Designing a nanobody against a UPF0235 protein

The target is the UPF0235 protein SAMN05421760_101452 from Gammaproteobacteria, or possibly one domain of it: MSFYQWRGDVLTLSCHIQPKSSRNEIVGLYDDSVKIRITAPPVDGKANAHLIKILAKLFGVSKSAVTITSGESGRKKVVRIEDPGKLPELLNIERT

The starting nanobody is: EVQLLESGGGLVQAGDSLRLSCAASGRTSSTFAMGWFRQAPGKEREFVAAIESIFGNTYYADSVKGRFTISRDNAKNTVYLQMNSLKPEDTAIYYCAADKNLNIEYIYRPESYNYWGQGTQVTVSS

Structure prediction before any mutation:
């Protein structure tokens, strides 16, 4: 299955997050998710806030357009991105 | 697709510096990582360095850390390998490679790279 789906202009991503890493990295596709390493620690919502910032920049939207809809306290997260301004070519996300 | 052309190889003395260039053409926006591998006579091709296009992270083989620096000029679609403090052990054919696979854990593997240059010889005499 795909790591993403569209519902109208809303992109949903399935992510696996590895916090407290030495640097930010898009690791790759694992099963039905994209694995992302982030530098932020996994405490007090810092990892979630950092992930939102990274994804907002990557997809060309404001942080308010990025919402973690599932997995706020876990490493597996589902993220909604409203009306992405750009789609990174390497992720091969096709618009419906 | 992607075509890669290496340049900058040559014969140098131990302790010298050399800068390799790899000019990329074609659909370069679809490449995830670009990097360098080398192959000495009688040895298998080994990873040297790579740079990825999303965050600009760099990756180095332990044998070259602190001596080699990879960089990228996006305007020229060119990747550079600055090789300082060269040793006779660095003698090899250096190949530029480009990877379209989205899995950074395989960045060190030559079999994960889709496009290859023809190579440039670097010889370091003692």
């Amino acid at each position: 299955m795909s790591f993403y789906q569209w519902r109208g202009d809303v992109l949903t991503l399935s992510c696996h997050i590895q916090p407290k890493s030495s640097r930010n990295e898009i690791v790759g596709l694992y099963d039905d998710s994209v694995k992302i390493r982030i530098t932020a620690p996994p405490v007090d919502g810092k990892a979630n806030a950092h992930l939102i910032k990274i994804l907002a920049k990557l997809f060309g939207v404001s942080k308010s357009a990025v919402t973690i809809t599932s997995g706020e306290s876990g490493r597996k997260k589902v993220v909604r991105i409203e009306d992405p301004g750009k789609l990174p070519e390497l992720l091969n996300i096709e618009r419906t | 697709e992607v075509q890669l052309l290496e340049s900058g190889g040559g014969l140098v003395q131990a302790g010298d510096s050399l800068r390799l260039s790899c000019a990329a053409s074609g659909r370069t926006s679809s490449t995830f990582a670009m990097g360098w591998f080398r192959q000495a006579p009688g040895k298998e091709r080994e990873f040297v360095a790579a740079i990825e296009s999303i965050f600009g992270n760099t990756y180095y083989a332990d044998s070259v850390k602190g001596r080699f620096t990879i960089s990228r000029d996006n305007a020229k679609n060119t990747v550079y390998l600055q090789m300082n403090s060269l040793k006779p052990e660095d003698t090899a054919i250096y190949y530029c490679a480009a990877d379209k696979n989205l899995n950074i854990e395989y960045i060190y593997r030559p079999e994960s790279y889709n496009y290859w240059g023809q190579g440039t010889q670097v010889t370091v005499s003692s």

Residues are numbered sequentially along each chain, not by an antibody scheme. The site centres on a target strand running from E25 to L29, preceded by the loop residues R23 and N24. Target I26, on that strand, forms a hydrophobic patch with the helical residues I54, L58, L90 and L91, and the acidic E89 lies nearby.

In the starting design, the binder's CDR1 loop meets target E89 and L90. CDR2 covers the hydrophobic patch and the stretch from R23 to E25, while CDR3 makes backbone hydrogen bonds with target V27 and L29. Every structure and outcome here is computed, so each verdict reflects a predicted interface and not a laboratory measurement. Each trial mutates the incumbent, the best design so far.

1. Q: Binder I104 in CDR3 lies along the target strand. What happens with the larger side chain of I104W?

A: With I104W, computed binding goes down sharply. Isoleucine rests against target V27 while their backbones share a hydrogen bond, but the tryptophan variant cannot be placed reliably on the target. The bulky indole probably does not fit where the two chains run so close. The starting design remains the incumbent.

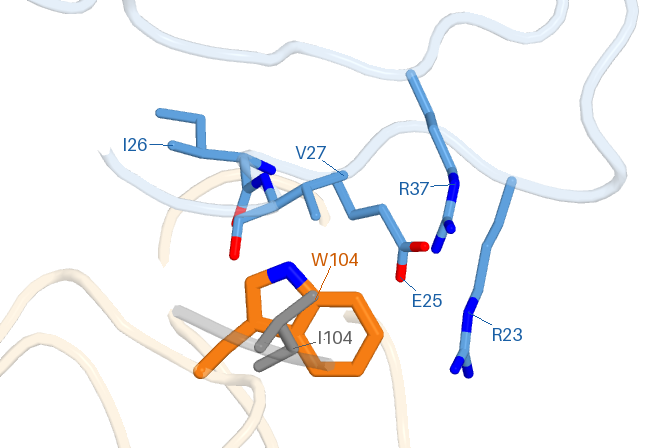
Binder I104W near target R23, E25, I26, V27 and R37, with the old side chain in gray, the new one in orange and target residues in blue. Each close-up shows one of several predicted models, with close polar atoms joined by dashes; the text goes by what most predictions agree on, which may be fewer bonds.

2. Q: What does N103L, replacing a polar CDR3 side chain with a hydrophobic one, do?

A: N103L is predicted to be deleterious. Asparagine only grazes target V27, G28 and Y30, whereas leucine packs against G28 and L90. Elsewhere, however, binder S29 loses its hydrogen bond to target E89, and binder I54 and L102 both lose their packing against target I26. The new contacts seem to come at the cost of shifting the rest of the interface, and the mutation is dropped.

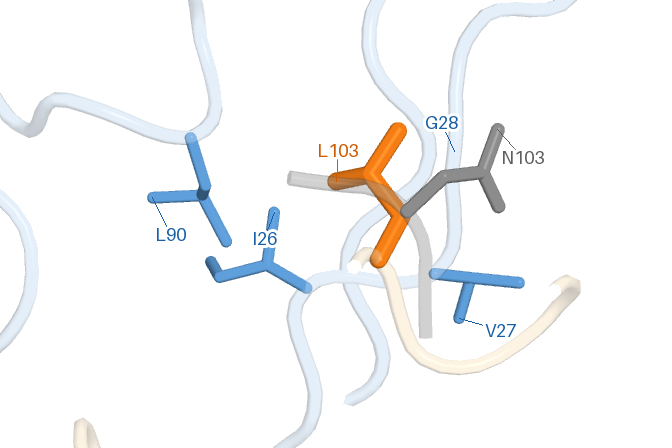
Binder N103L near target I26, V27, G28 and L90, with the old binder laid onto the new pose.

3. Q: Binder I54 in CDR2 faces the hydrophobic patch. How does the longer, unbranched side chain of I54M fare?

A: Predicted affinity is lower with I54M. Methionine keeps the contacts that isoleucine makes with target I26, L58 and L90 and adds P88, so the contacts alone do not explain the result. One possibility is that a flexible chain pays more to settle into place. Isoleucine stays.

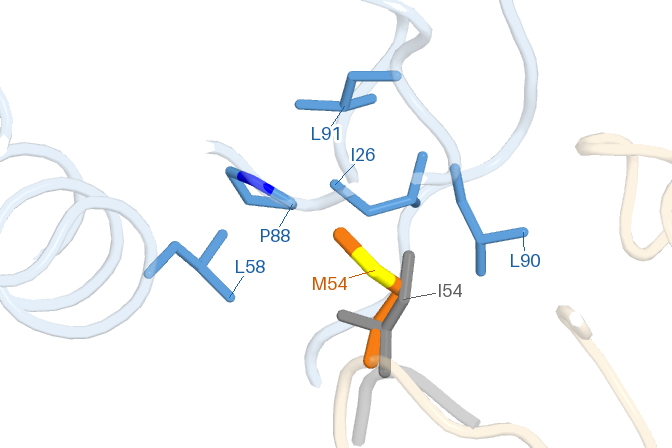
Binder I54M among target I26, L58, P88, L90 and L91.

4. Q: What follows when L102P puts a proline into CDR3?

A: L102P is predicted to be neutral. Leucine touches target I26 and makes a backbone hydrogen bond with L29. Proline, which has no backbone NH, loses both interactions and lies against L29 and L90 instead. Binder N103 also gains contact with target G28, while binder F32 loses contact with L90. The gains and losses may roughly cancel, and the incumbent keeps its leucine.

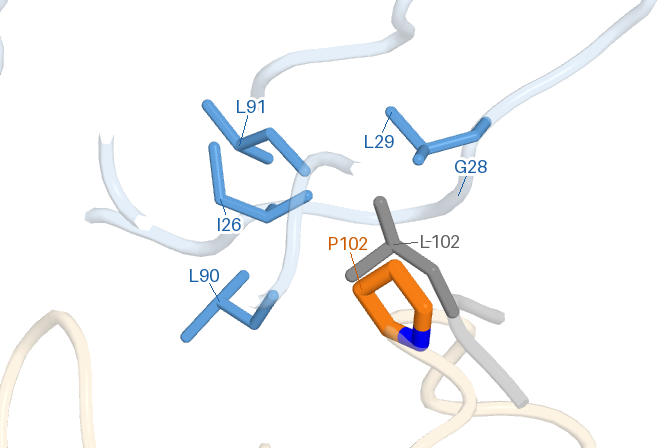
Binder L102P beside target I26, G28, L29, L90 and L91.

5. Q: Y59F removes only a hydroxyl from CDR2. What is the effect?

A: The Y59F variant is predicted to bind more weakly. Either ring lies against target R23, but only tyrosine can donate a hydrogen bond to target E25. New packing between binder I104 and E25 apparently does not make up for that bond, so tyrosine is retained.

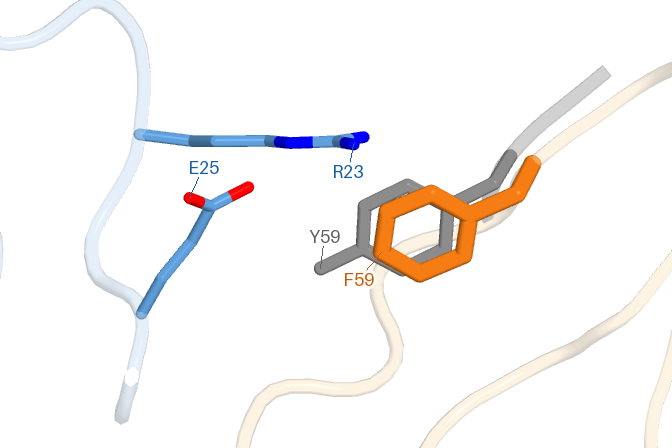
Binder Y59F with target R23 and E25.

6. Q: How does Y59A, which leaves just a methyl group at that position, compare with the incumbent?

A: Predicted affinity falls steeply with Y59A, and no dependable binding arrangement emerges. Alanine has neither the hydroxyl for target E25 nor the ring for R23. Set beside the milder loss with phenylalanine, this suggests that the ring contributes in its own right. The incumbent is unchanged.

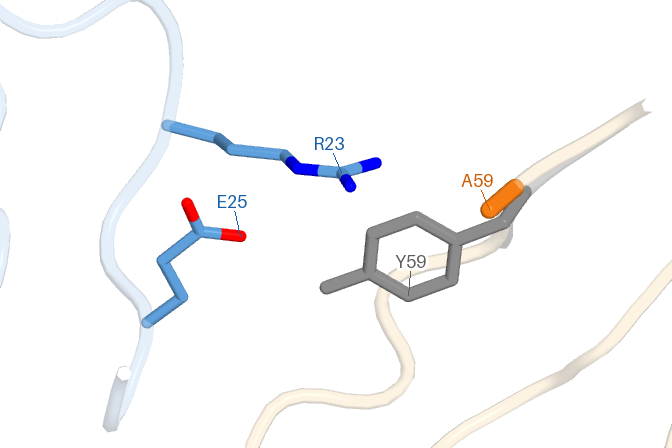
Binder Y59A with target R23 and E25.

7. Q: Threonine is branched like isoleucine, but smaller and more polar. What does I104T do in CDR3?

A: Computed binding goes down with I104T. The backbone hydrogen bond to target V27 survives, but the side-chain packing against that valine disappears. The position appears to need hydrophobic contact as well as backbone pairing, within a size limit that tryptophan exceeds. Isoleucine is kept.

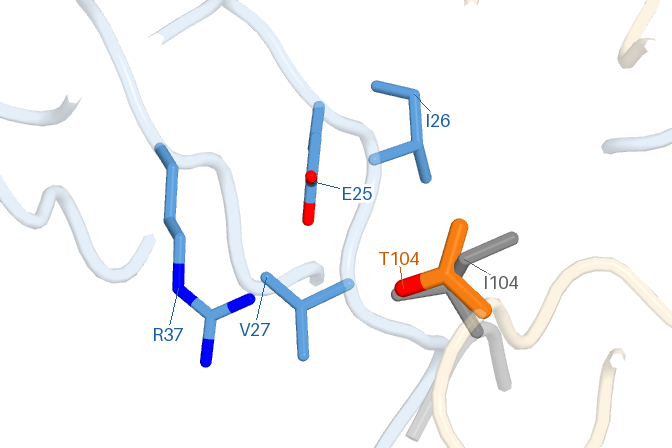
Binder I104T near target E25, I26, V27 and R37.

8. Q: What happens when I54F presents an aromatic ring from CDR2 to the hydrophobic patch?

A: Predicted affinity rises with I54F. Phenylalanine preserves the contacts with target I26, L58 and L90 and also reaches L91. Methionine extended the contacts too, without benefit, so the advantage probably lies in how a flat, rigid ring fits this surface. The I54F design becomes the incumbent.

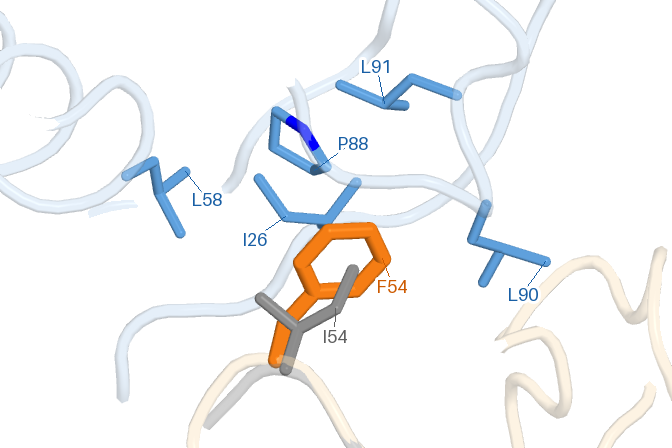
Binder I54F among target I26, L58, P88, L90 and L91.

9. Q: F32Y adds a hydroxyl to a ring in CDR1. How does the design respond?

A: F32Y is predicted to be beneficial. The ring still rests on target L90, and the residue now makes a hydrogen bond to the backbone of target I26. Meanwhile, binder E105 gives up its packing with target V27, its hydrogen bond to Y30 and its salt bridge with R37. A bond at the centre of the site may be worth more than those interactions. F32Y is carried forward with I54F.

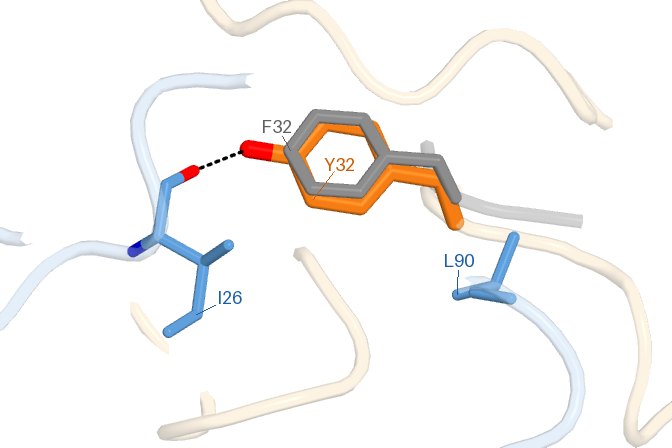
Binder F32Y with target I26 and L90.

10. Q: With binder F54 and Y32 in place, what does I104W do in CDR3?

A: I104W is again predicted to be strongly deleterious. In the incumbent, isoleucine contacts target E25 as well as V27 and keeps its backbone bond to V27. With tryptophan, the complex has no trustworthy predicted structure. The same result in both backgrounds points to a local lack of room, and the mutation is discarded.

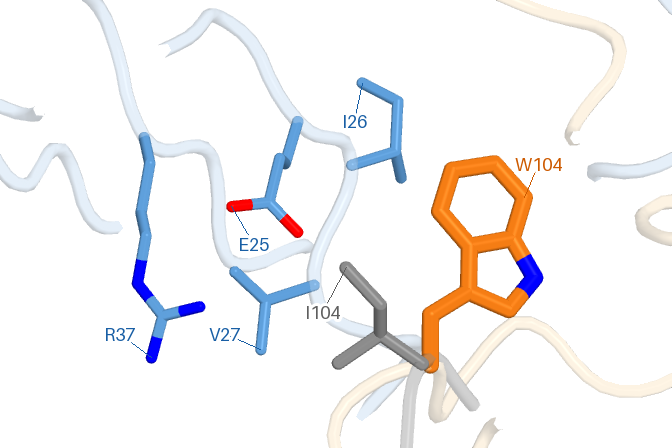
Binder I104W near target E25, I26, V27 and R37.

11. Q: D99L swaps a charged residue near the start of CDR3 for a hydrophobic one. What is the result?

A: The D99L variant is predicted to bind more tightly. Neither aspartate nor leucine makes a lasting contact with the target, but binder L102 gains packing against target G28 and L90. The effect is therefore likely to be indirect, perhaps through a change in how CDR3 sits. D99L joins I54F and F32Y in the incumbent.

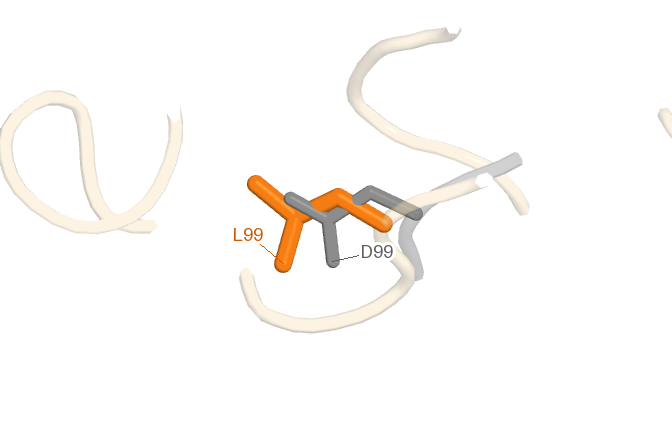
Binder D99L, with no target residue close enough to be drawn.

12. Q: What comes of F55A, which trims a CDR2 ring to a methyl group?

A: Predicted affinity is far lower with F55A. Phenylalanine spans target N24, E25 and I26 and the target's own I54, linking the strand to a helix. The alanine variant cannot be positioned with any certainty, which suggests that this ring is a major anchor. Phenylalanine stays.

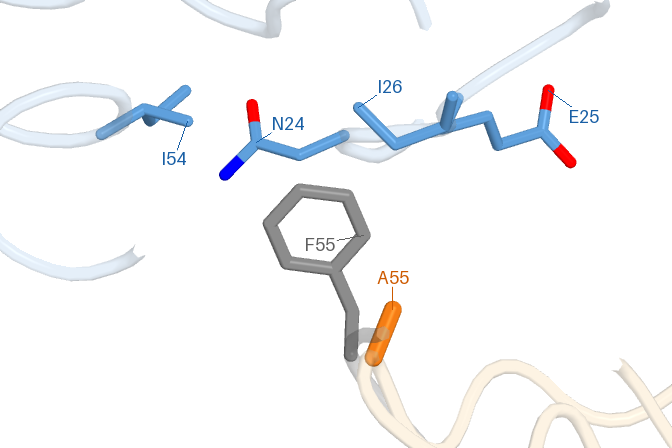
Binder F55A near target N24, E25, I26 and I54, with the variant laid onto the earlier design's pose.

13. Q: How does N103V, a compact hydrophobic substitution in CDR3, fare?

A: N103V leaves computed binding about the same. Asparagine brushes target V27 and G28, and valine only brushes V27. Neither seems to contribute much, and valine may be small enough to avoid the rearrangement seen with leucine. The incumbent keeps asparagine.

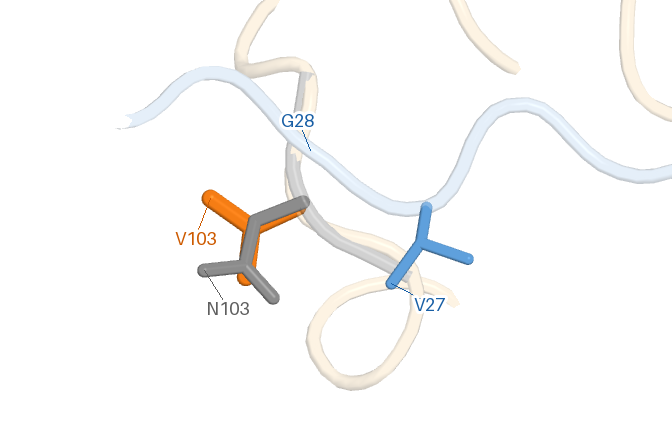
Binder N103V with target V27 and G28.

14. Q: Y32K puts a long, positively charged side chain into CDR1. What happens?

A: With Y32K, predicted affinity falls a long way. The contacts do not account for this: like tyrosine, lysine bonds to the backbone of target I26 and touches L90. Binder L102 even gains contact with target L91, and binder N103 packs against G28 and bonds to the L29 backbone. A plausible cost is burying a flexible, charged group beside hydrophobic residues. Tyrosine is retained.

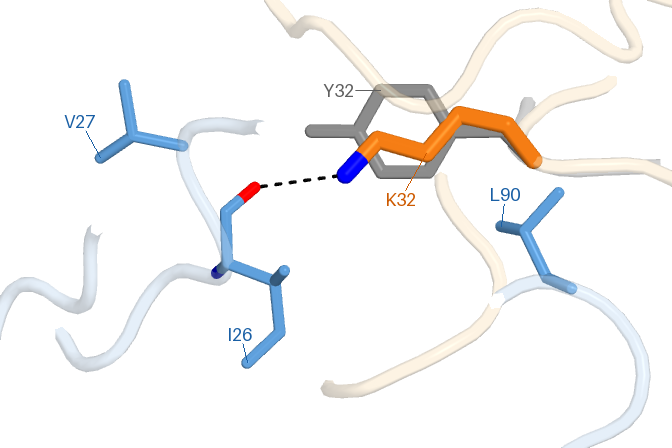
Binder Y32K near target I26, V27 and L90.

15. Q: What about Y32I, with a branched, uncharged side chain at the same position?

A: The Y32I variant is predicted to bind much more weakly. Isoleucine loses the hydrogen bond to target I26 and scarcely reaches L90. Binder L102 also loses its packing against target I26, G28 and L90. Tyrosine thus appears both to grip the target and to support CDR3, and it stays in the incumbent.

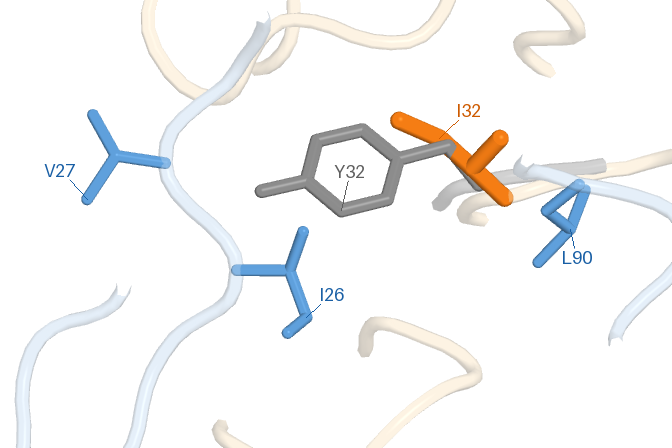
Binder Y32I near target I26, V27 and L90.

16. Q: F54Y adds a hydroxyl to a ring in CDR2. How does the design respond?

A: Computed binding goes down greatly with F54Y. In the incumbent, phenylalanine lies against target I26, L90 and L91. Tyrosine keeps I26 and L90 and picks up L58 and P88, but loses L91 and forms no hydrogen bond with the target. Unlike the hydroxyl at binder position 32, this one probably sits among nonpolar groups without a partner. The mutation is not kept.

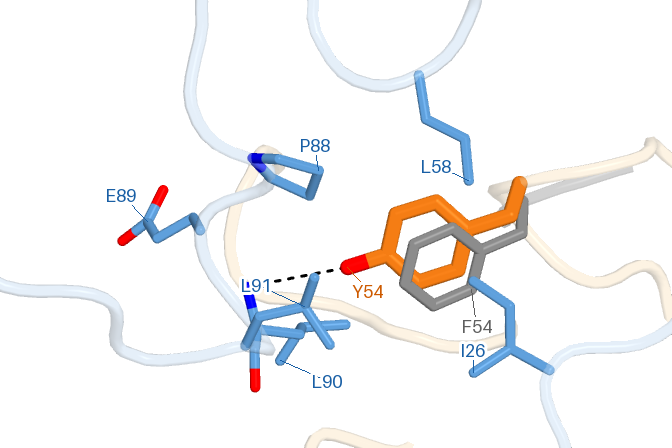
Binder F54Y among target I26, L58, P88, E89, L90 and L91.

The best design overall carries F32Y, I54F and D99L. Its predicted affinity is far higher than that of the starting nanobody, and its interface is modelled with confidence.

Its sequence is: EVQLLESGGGLVQAGDSLRLSCAASGRTSSTYAMGWFRQAPGKEREFVAAIESFFGNTYYADSVKGRFTISRDNAKNTVYLQMNSLKPEDTAIYYCAALKNLNIEYIYRPESYNYWGQGTQVTVSS

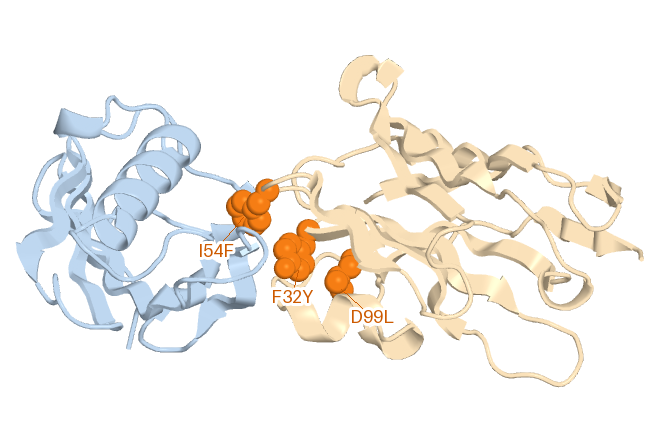
The whole final complex, with the target in pale blue, the binder in pale orange and the side chains changed by F32Y, I54F and D99L as orange spheres.

Against this target, the predictions favor aromatic rings, with hydroxyls only where a partner is available. Binder positions 54 and 55 do best with phenylalanine, together covering the hydrophobic patch around target I26. Positions 32 and 59 do best with tyrosine, which combines packing with a hydrogen bond, to the target's I26 backbone and to E25 respectively.

In CDR3, the predictions favor a medium-sized hydrophobic residue, isoleucine, at 104, with its backbone paired to target V27. Leucine at 99 seems to help indirectly through binder L102, while proline at 102 and valine at 103 are tolerated without gain. Binder R27 and S29 hold target E89, and binder N57 and T58 engage the target's R23 and N24 loop, though no trial mutates them.

The predictions argue against tryptophan or threonine at binder position 104, alanine at 55 or 59, loss of the hydroxyl at 59, lysine or isoleucine at 32, methionine or tyrosine at 54, and leucine at 103. Several of these add contacts and still lower predicted affinity, so the shape and polarity of a side chain appear to matter more than how much of the target it touches.